Q: The target is a nucleotidyltransferase domain-containing protein from Sphingomonadaceae, possibly just one domain of it, and the binder is a 125-residue nanobody.

Target sequence: MTESVAVYGFGSFFNGKARPHDIDLLLVHRSTDSESCKFAIDCKAQIKSELPAADVVMLSQAEAESLDFLERAKAIKLDNVSAATMEADVRELANRLLRR

Starting nanobody: QVQLVESGGGVVQPGRSLRLSCAASGSDYSIEIMGWYRQAPGKQRELVASITIKDGTTNYADSVKGRFTISRDNSKNTMYLQMNSLKPEDTAVYYCYAKGMRYDDDPGLSLREYWGQGTQVTVSS

The predicted pose of the binder on its target:
Amino acid sequence: MTESVAVYGFGSFFNGKARPHDIDLLLVHRSTDSESCKFAIDCKAQIKSELPAADVVMLSQAEAESLDFLERAKAIKLDNVSAATMEADVRELANRLLRR
Amino acid sequence: QVQLVESGGGVVQPGRSLRLSCAASGSDYSIEIMGWYRQAPGKQRELVASITIKDGTTNYADSVKGRFTISRDNSKNTMYLQMNSLKPEDTAVYYCYAKGMRYDDDPGLSLREYWGQGTQVTVSS
């Protein structure tokens, strides 16, 4: 079984603010099960190592739905990060965000 | 800005109980989810329990189900973890966490995660 998270951008970096220093990212992970939470935590740590300016928060799928967060925050889907290719997926994401 | 203050950790014998408290304070963020993670020496941080404030939904790690209970008191913004039938395997630093939301004019809704500094729980005979 391969864990995965969906990565979304929200906040001023993604909504056209001219020169924000904060990059707001949301990781939506499968569930509150230990395996899902562990991968989300690992992924958050990898993202912060590649993008020190990122403010990374986590919600499980159920939590995101309960809060209606994606719609309310006008979150933009950026990518998925798979446990099988976590480091490469994060590096590719980080390179794309740094070019903006 | 939200601040979390944990209390209630300590050293106890197996089979005994402890009650952890986490007080949340601050303005501008509506706390939506609170919970506890723990980290044993040499291990990664793992979820113990969480509660969704809006509807009271709780989640527990399998290893603590039936022994631990997460709750809120009527005083608002304080969360508890009642830990019964403690085992040596429960030895860890316990971290309170919270997820808060706030409306900002630009870009609208924001979400922040907050973590306490941790409180040590040691179960040893």

How does this design sit on the target?

A: Every structure and every verdict on binding here comes from computation, not experiment. Residues are numbered sequentially along each chain, not by an antibody scheme.

The nanobody's CDR3 loop covers a largely hydrophobic patch. Its Leu111 rests against target Phe10, Val57, Leu59 and Phe69, and its Leu109 against target Phe69, Arg72 and Ala73. Binder Lys99 and Glu113 form salt bridges with target Glu63 and Lys44 respectively, and both hydrogen-bond to the backbone of target Met58. CDR1, CDR2 and the framework add further contacts. This design is the first reference, the best so far against which a variant is judged.

Q: Is the variant with Pro107→Ala, Leu111→Phe and Arg112→Tyr predicted to bind better than the reference, worse, or the same?

A: Worse. In the reference, binder Pro107 lies against target Gly11, Ser12 and Asn15, Leu111 sits in the hydrophobic patch, and Arg112 grazes target Val57. The variant cannot be placed reliably, so its contacts are unknown. Phenylalanine may be too bulky for the patch, but no single mutation can be blamed.

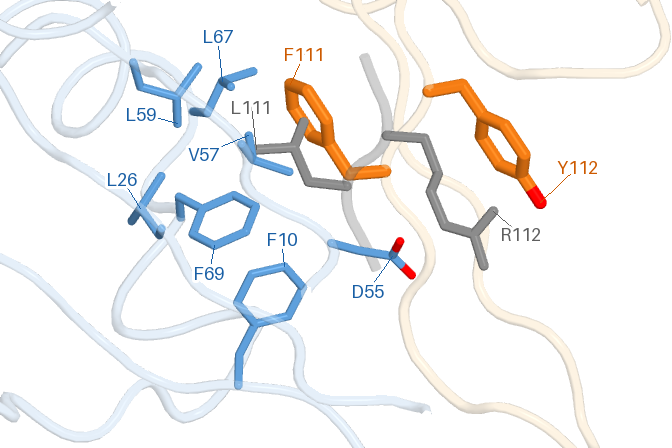
Leu111→Phe and Arg112→Tyr near target Phe10, Asp55, Val57 and Phe69, with old side chains gray, new ones orange and target residues blue. Throughout, dashed lines are the polar contacts of just the one model drawn; the text follows the consensus of the predictions, so the two can differ.

Q: How would Pro107→Ser with Arg112→Met change the interaction?

A: It is predicted to weaken it greatly. The proline's packing at target Gly11, Ser12 and Asn15 and the arginine's light touch on target Val57 give way to an uncertain binding arrangement. Those modest contacts don't explain so large a drop.

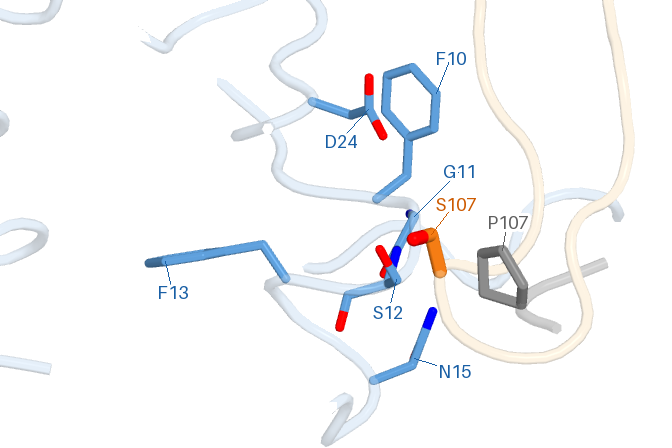
Pro107→Ser near target Gly11, Ser12 and Asn15, with the variant laid onto the earlier design's pose.

Q: Would the variant with Ser30→Thr and Met101→Glu bind better or worse?

A: Better than the reference, by prediction, so both mutations carry forward. Binder position 30 in CDR1 has no lasting contact either way. In CDR3, Met101 lay against target Leu67 and Phe69, whereas Glu101 forms a salt bridge with target Arg72. That charge pair is the likelier source of the gain, though neither mutation is tested alone.

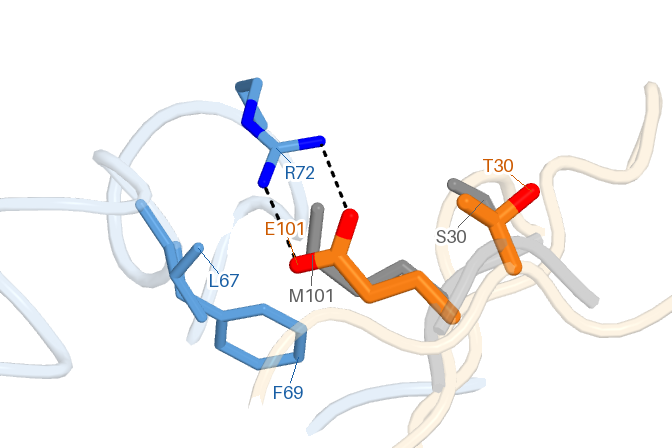
Met101→Glu and Ser30→Thr, shown with target Leu67, Phe69 and Arg72.

Q: Does the variant with Thr52→Val and Leu109→Trp outperform this new reference?

A: No, it is predicted to underperform by a wide margin. In CDR2, Thr52 skims target Ser66, and valine skims target Leu67 as well. Trp109 keeps the leucine's partners, target Phe69, Arg72 and Ala73, and binder Glu113 gains packing against target Met58. The contacts don't account for the loss, although the large indole may fit less comfortably than leucine.

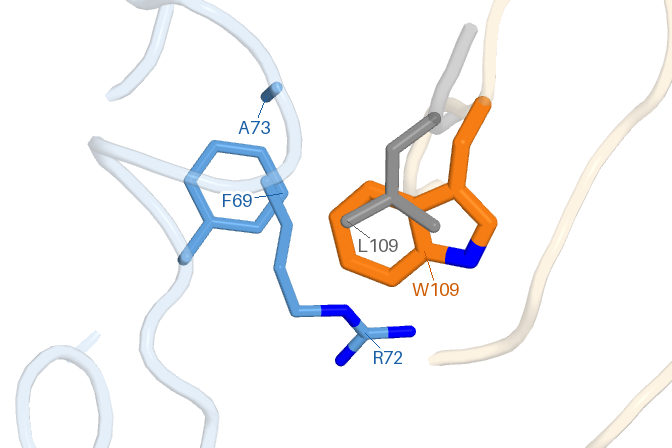
Leu109→Trp beside target Phe69, Arg72 and Ala73.

Q: Is the variant with Asn59→Thr, Pro107→Asn and Glu113→Phe predicted to be an improvement?

A: No, a large step backward. Binder Thr59 still touches target Thr32 but lacks the asparagine's hydrogen bond. Asn107 trades packing at target Gly11 and Ser12 for a hydrogen bond to that serine. Phe113 only brushes target Met58, giving up the backbone hydrogen bond there, the salt bridge to target Lys44 and packing against target Val57. Losing the glutamate plausibly costs most, but this variant cannot establish that.

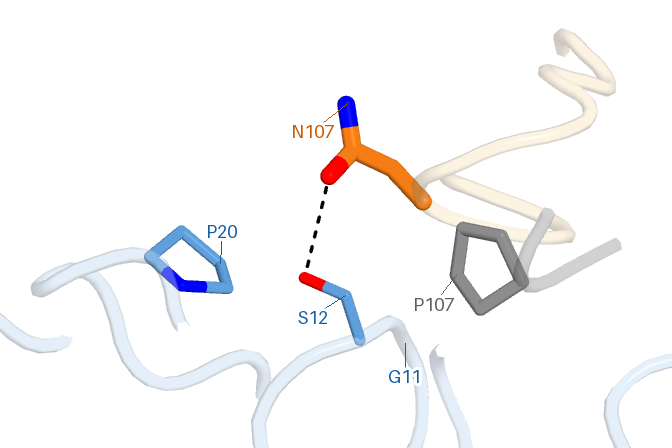
Pro107→Asn near target Gly11, Ser12 and Pro20.

Q: Is Asp55→Arg with Leu111→Ser better than the reference, worse, or the same?

A: Far worse in the prediction, with no dependable placement on the target. Binder Asp55 in CDR2 only grazes target Ser66, while Leu111 nestles against target Val57, Leu59 and Phe69. A small polar serine would cover that greasy surface poorly, though the charge reversal may also matter.

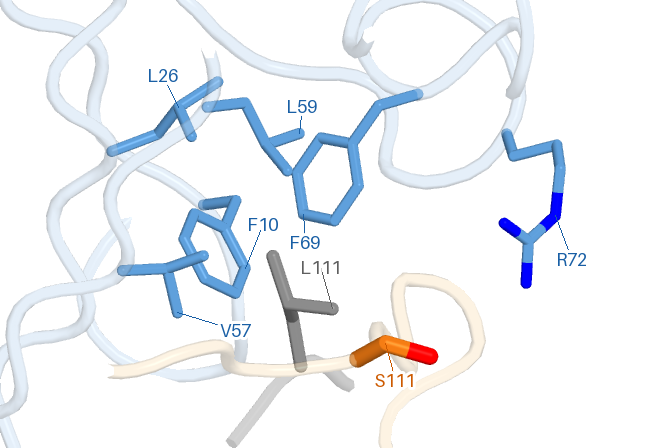
Leu111→Ser among target Phe10, Leu26, Val57, Leu59 and Phe69.

Q: How would Asp28→Ile change the interaction?

A: It likely wouldn't change it, according to the prediction. Neither side chain at this CDR1 position stays in contact with the target, which probably explains the indifference. The reference keeps Asp28.

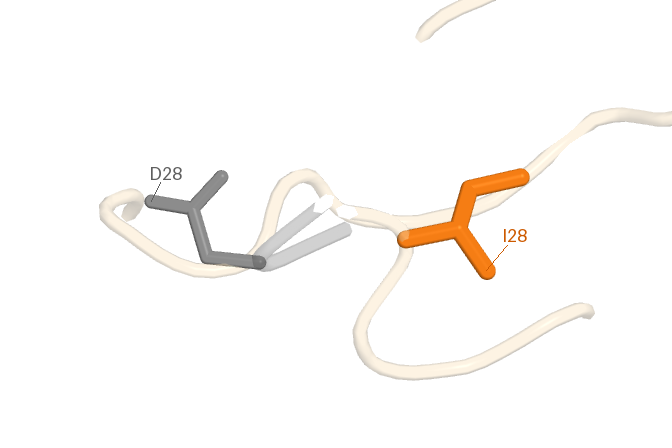
Asp28→Ile, with the old binder laid onto the new pose and no target residue close enough to draw.

Q: Would the Glu113→Leu variant bind better or worse?

A: Its predicted binding is far worse than the reference's. Binder Glu113 pairs with target Lys44, lies against target Val57 and hydrogen-bonds to the backbone of target Met58. Leucine can make neither polar interaction, and the variant finds no convincing position. Since this mutation stands alone, it suggests the carboxylate is an anchor.

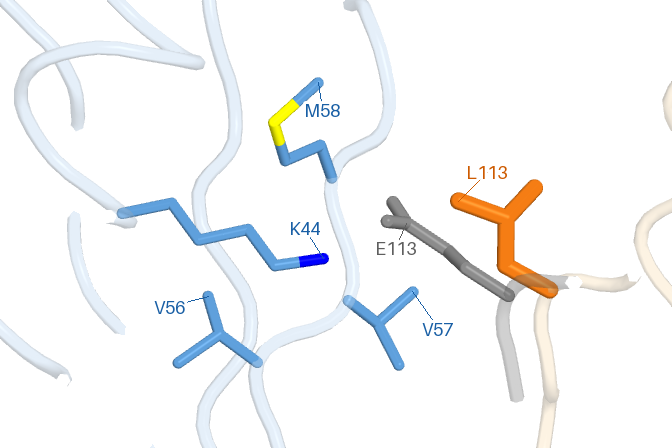
Glu113→Leu beside target Lys44, Val57 and Met58.

Q: Does the Glu101→Tyr variant outperform the reference?

A: No, it is expected to underperform badly, and where it sits is unresolved. A neutral tyrosine cannot replace the glutamate's salt bridge to target Arg72. The original methionine docked without that bridge, however, so the rigid ring may also be hard to accommodate.

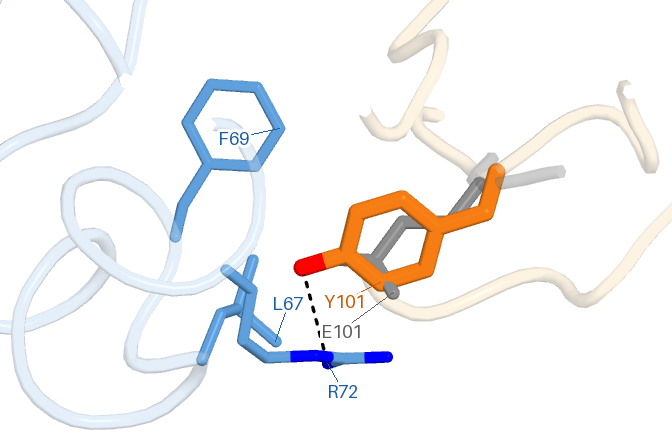
Glu101→Tyr near target Leu67, Phe69 and Arg72.

Q: Is Asn59→Gln with Pro107→Gly predicted to be an improvement?

A: No, roughly equal, so the reference stays. Binder Gln59 retains the amide and with it the hydrogen bond and packing at target Thr32. Gly107 loses the proline's contact with target Gly11 and Ser12, which suggests that contact is dispensable.

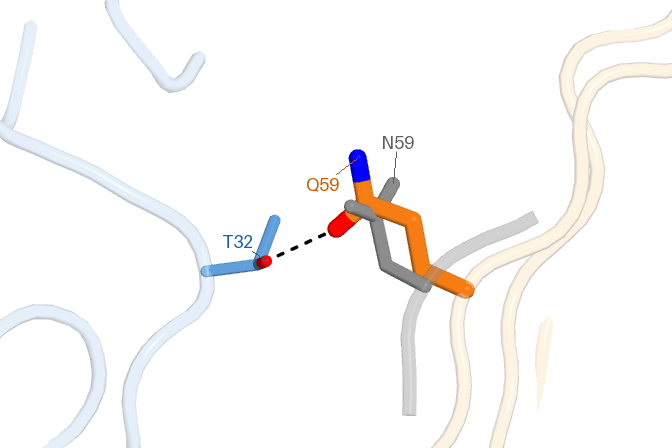
Asn59→Gln beside target Thr32.

Q: Is the variant with Ile33→Pro and Leu111→Ser better, worse, or the same?

A: Far worse, as computed, and without a trustworthy docking. Binder Ile33 in CDR1 normally leans on target Glu63, and Leu111 on target Val57, Leu59 and Phe69. Proline could distort CDR1. Both variants carrying Ser111 fall sharply, which points to a need for a hydrophobic residue there, although each has a second mutation.

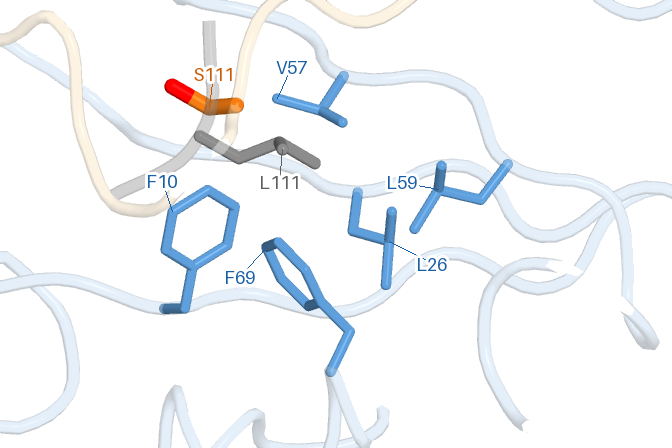
Leu111→Ser with target Phe10, Leu26, Val57, Leu59 and Phe69.

Q: How would Ser50→Thr, Asp106→Arg and Pro107→Ile together change the interaction?

A: They are predicted to weaken it. Binder position 50 in CDR2 just reaches target Glu63 either way. Arg106 loses the aspartate's faint contact with target Ser12 and Gly16, and Ile107 only skims target Gly11 and Ser12, where proline packed. Since glycine was tolerated at 107, added bulk or the reversed charge seems a likelier cause than lost packing.

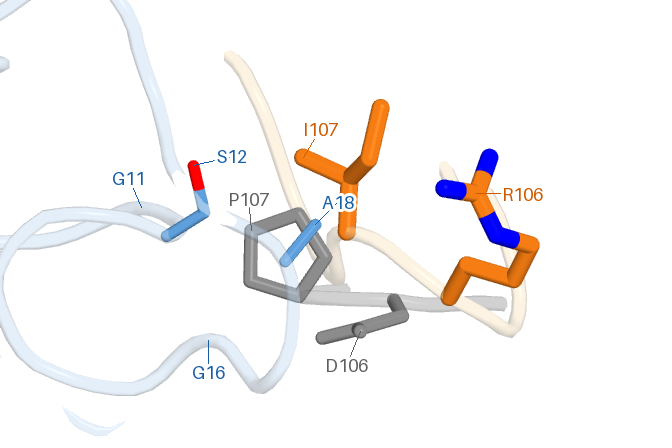
Pro107→Ile and Asp106→Arg near target Gly11, Ser12, Gly16 and Ala18.

Q: Would the Thr52→Ile variant bind better or worse?

A: Better than the reference in the prediction, and it takes over that role. Binder Thr52 hardly reached target Ser66, whereas Ile52 settles against target Glu63 on a helix. Its longer side chain probably meets the glutamate's carbon stem, since even charged residues offer some nonpolar surface.

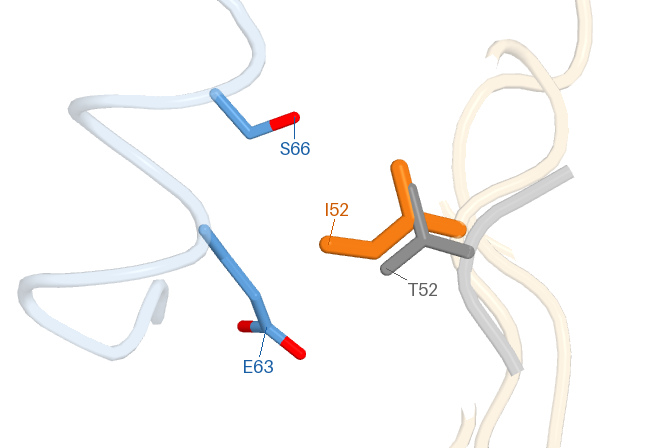
Thr52→Ile beside target Glu63 and Ser66.

Q: Does the Tyr103→Arg variant outperform that reference?

A: No, they are predicted to perform alike, and Tyr103 stays. This CDR3 tyrosine has no stable target contact. Arginine brings a positive charge near target Arg72, but any repulsion seems small, perhaps because the flexible side chains can turn toward solvent.

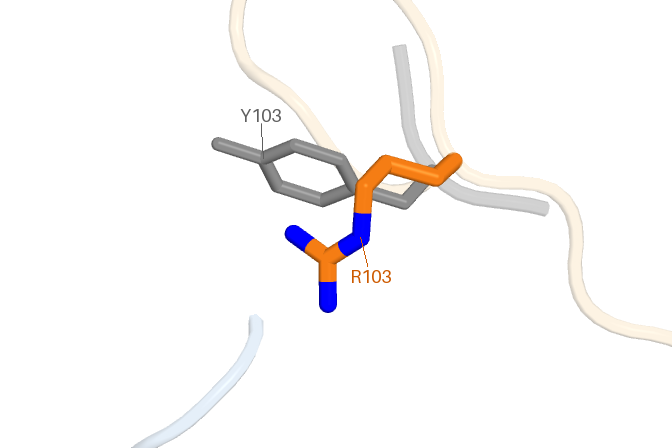
Tyr103→Arg, with no target residue close enough to draw.

Q: Is the variant with Glu32→Leu, Gly108→Tyr and Ser110→Ile predicted to be an improvement?

A: Yes, an improvement, and all three mutations enter the reference. Binder Gly108 made no lasting contact, but Tyr108 lies across target Gly11, Ser12, Asn15 and Gly16 and hydrogen-bonds to that asparagine's backbone. Glycines leave the backbone exposed, which can suit a flat ring. Binder Leu32 keeps the glutamate's contact with target Leu67, now a hydrophobic pairing, and position 110 still only brushes target Phe10.

Elsewhere, binder Arg112 gains packing against target Asp55, while Lys99 loses its salt bridge to target Glu63 and Pro107 its packing against target Ser12. The tyrosine is the most visible change, but the credit belongs to the set.

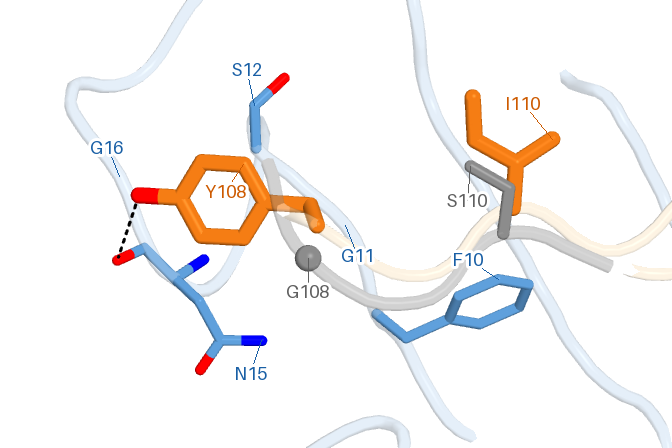
Gly108→Tyr and Ser110→Ile near target Phe10, Gly11, Ser12, Asn15 and Gly16.

Q: Is the Ile33→Arg variant better than the reference, worse, or the same?

A: Far worse by prediction. Binder Ile33 now fits against target Glu63 and Leu67. Arginine might seem a natural partner for that glutamate, yet no reliable complex emerges. The site probably suits a compact nonpolar residue and lacks room for a long charged one.

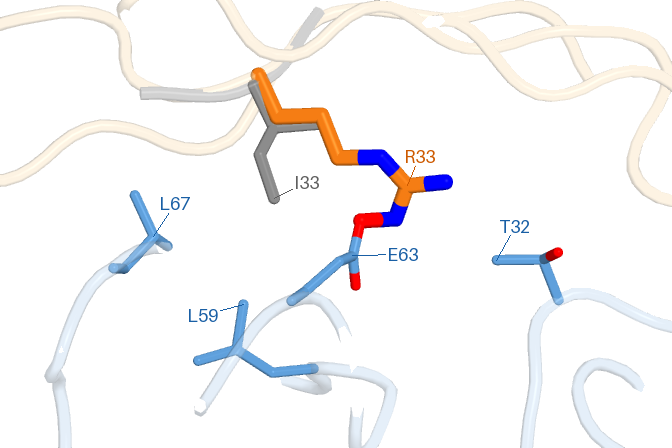
Ile33→Arg near target Thr32, Leu59, Glu63 and Leu67.

Q: How would Leu111→Ile change the interaction?

A: It is expected to leave it about the same, so Leu111 stays. Isoleucine meets the same target residues, Phe10, Val57, Leu59 and Phe69, suggesting that similar size and hydrophobicity suffice. Binder Asp106 gains a hydrogen bond to target Ser12 and Ile110 packs against target Phe10, without a clear net benefit.

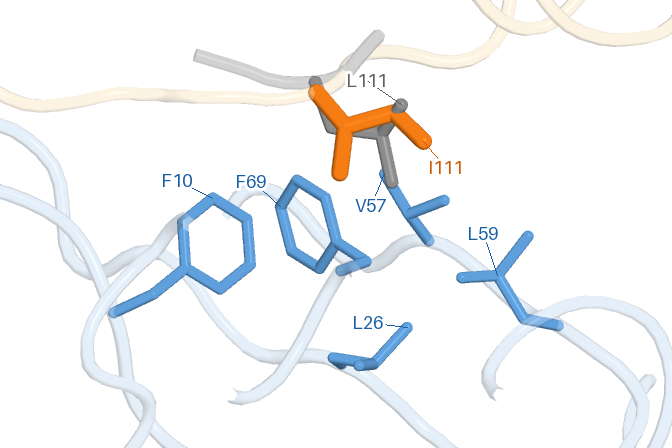
Leu111→Ile among target Phe10, Leu26, Val57, Leu59 and Phe69.

Q: Would the Asn59→Thr variant bind better or worse?

A: Neither; its predicted binding is about the same, and Asn59 stays. Threonine keeps the packing against target Thr32 and drops the hydrogen bond, which therefore seems to add little. That shifts suspicion for the earlier loss involving Asn59→Thr toward its companions, especially Glu113→Phe.

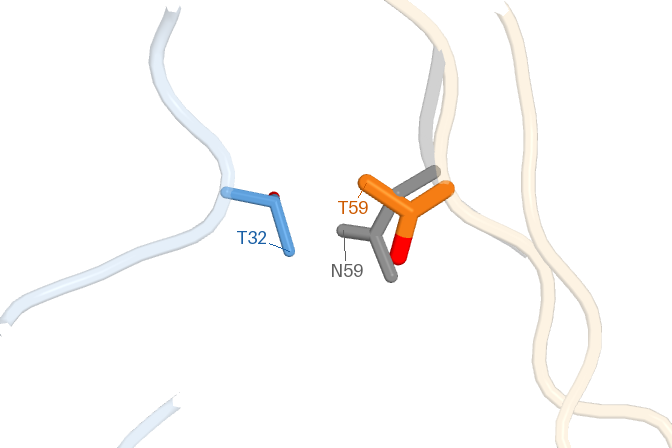
Asn59→Thr beside target Thr32.

Q: Which design is best overall?

A: The one carrying Ser30→Thr, Glu32→Leu, Thr52→Ile, Met101→Glu, Gly108→Tyr and Ser110→Ile. It is predicted to bind far better than the start, with a confidently modelled interface.

Final sequence: QVQLVESGGGVVQPGRSLRLSCAASGSDYTILIMGWYRQAPGKQRELVASIIIKDGTTNYADSVKGRFTISRDNSKNTMYLQMNSLKPEDTAVYYCYAKGERYDDDPYLILREYWGQGTQVTVSS

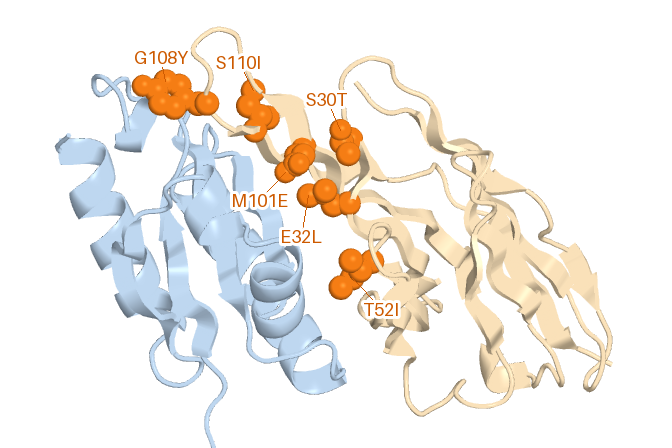
The whole final complex, with the target pale blue, the binder pale orange and side chains that differ from the start as orange spheres.

Q: What does this target want from a binder?

A: The predictions favor a hydrophobic CDR3 core flanked by charge pairs. That means leucine or isoleucine at binder position 111 for target Phe10, Val57, Leu59 and Phe69, with binder Leu109 alongside. They favor glutamates at 113 and 101, facing target Lys44 and Arg72 respectively, and isoleucines at 33 and 52 against the helix bearing target Glu63. Binder Tyr108, covering the target stretch around Gly11 and Asn15, is favored together with Leu32 and Ile110. In the best design, binder Arg112 also bridges to target Asp24 and Asp55.

Binder positions 28, 59 and 103 look tolerant. The predictions clearly disfavor leucine at 113, tyrosine at 101 and arginine at 33. Serine or phenylalanine at 111, phenylalanine at 113 and tryptophan at 109 also look best avoided, though they appear only alongside other mutations.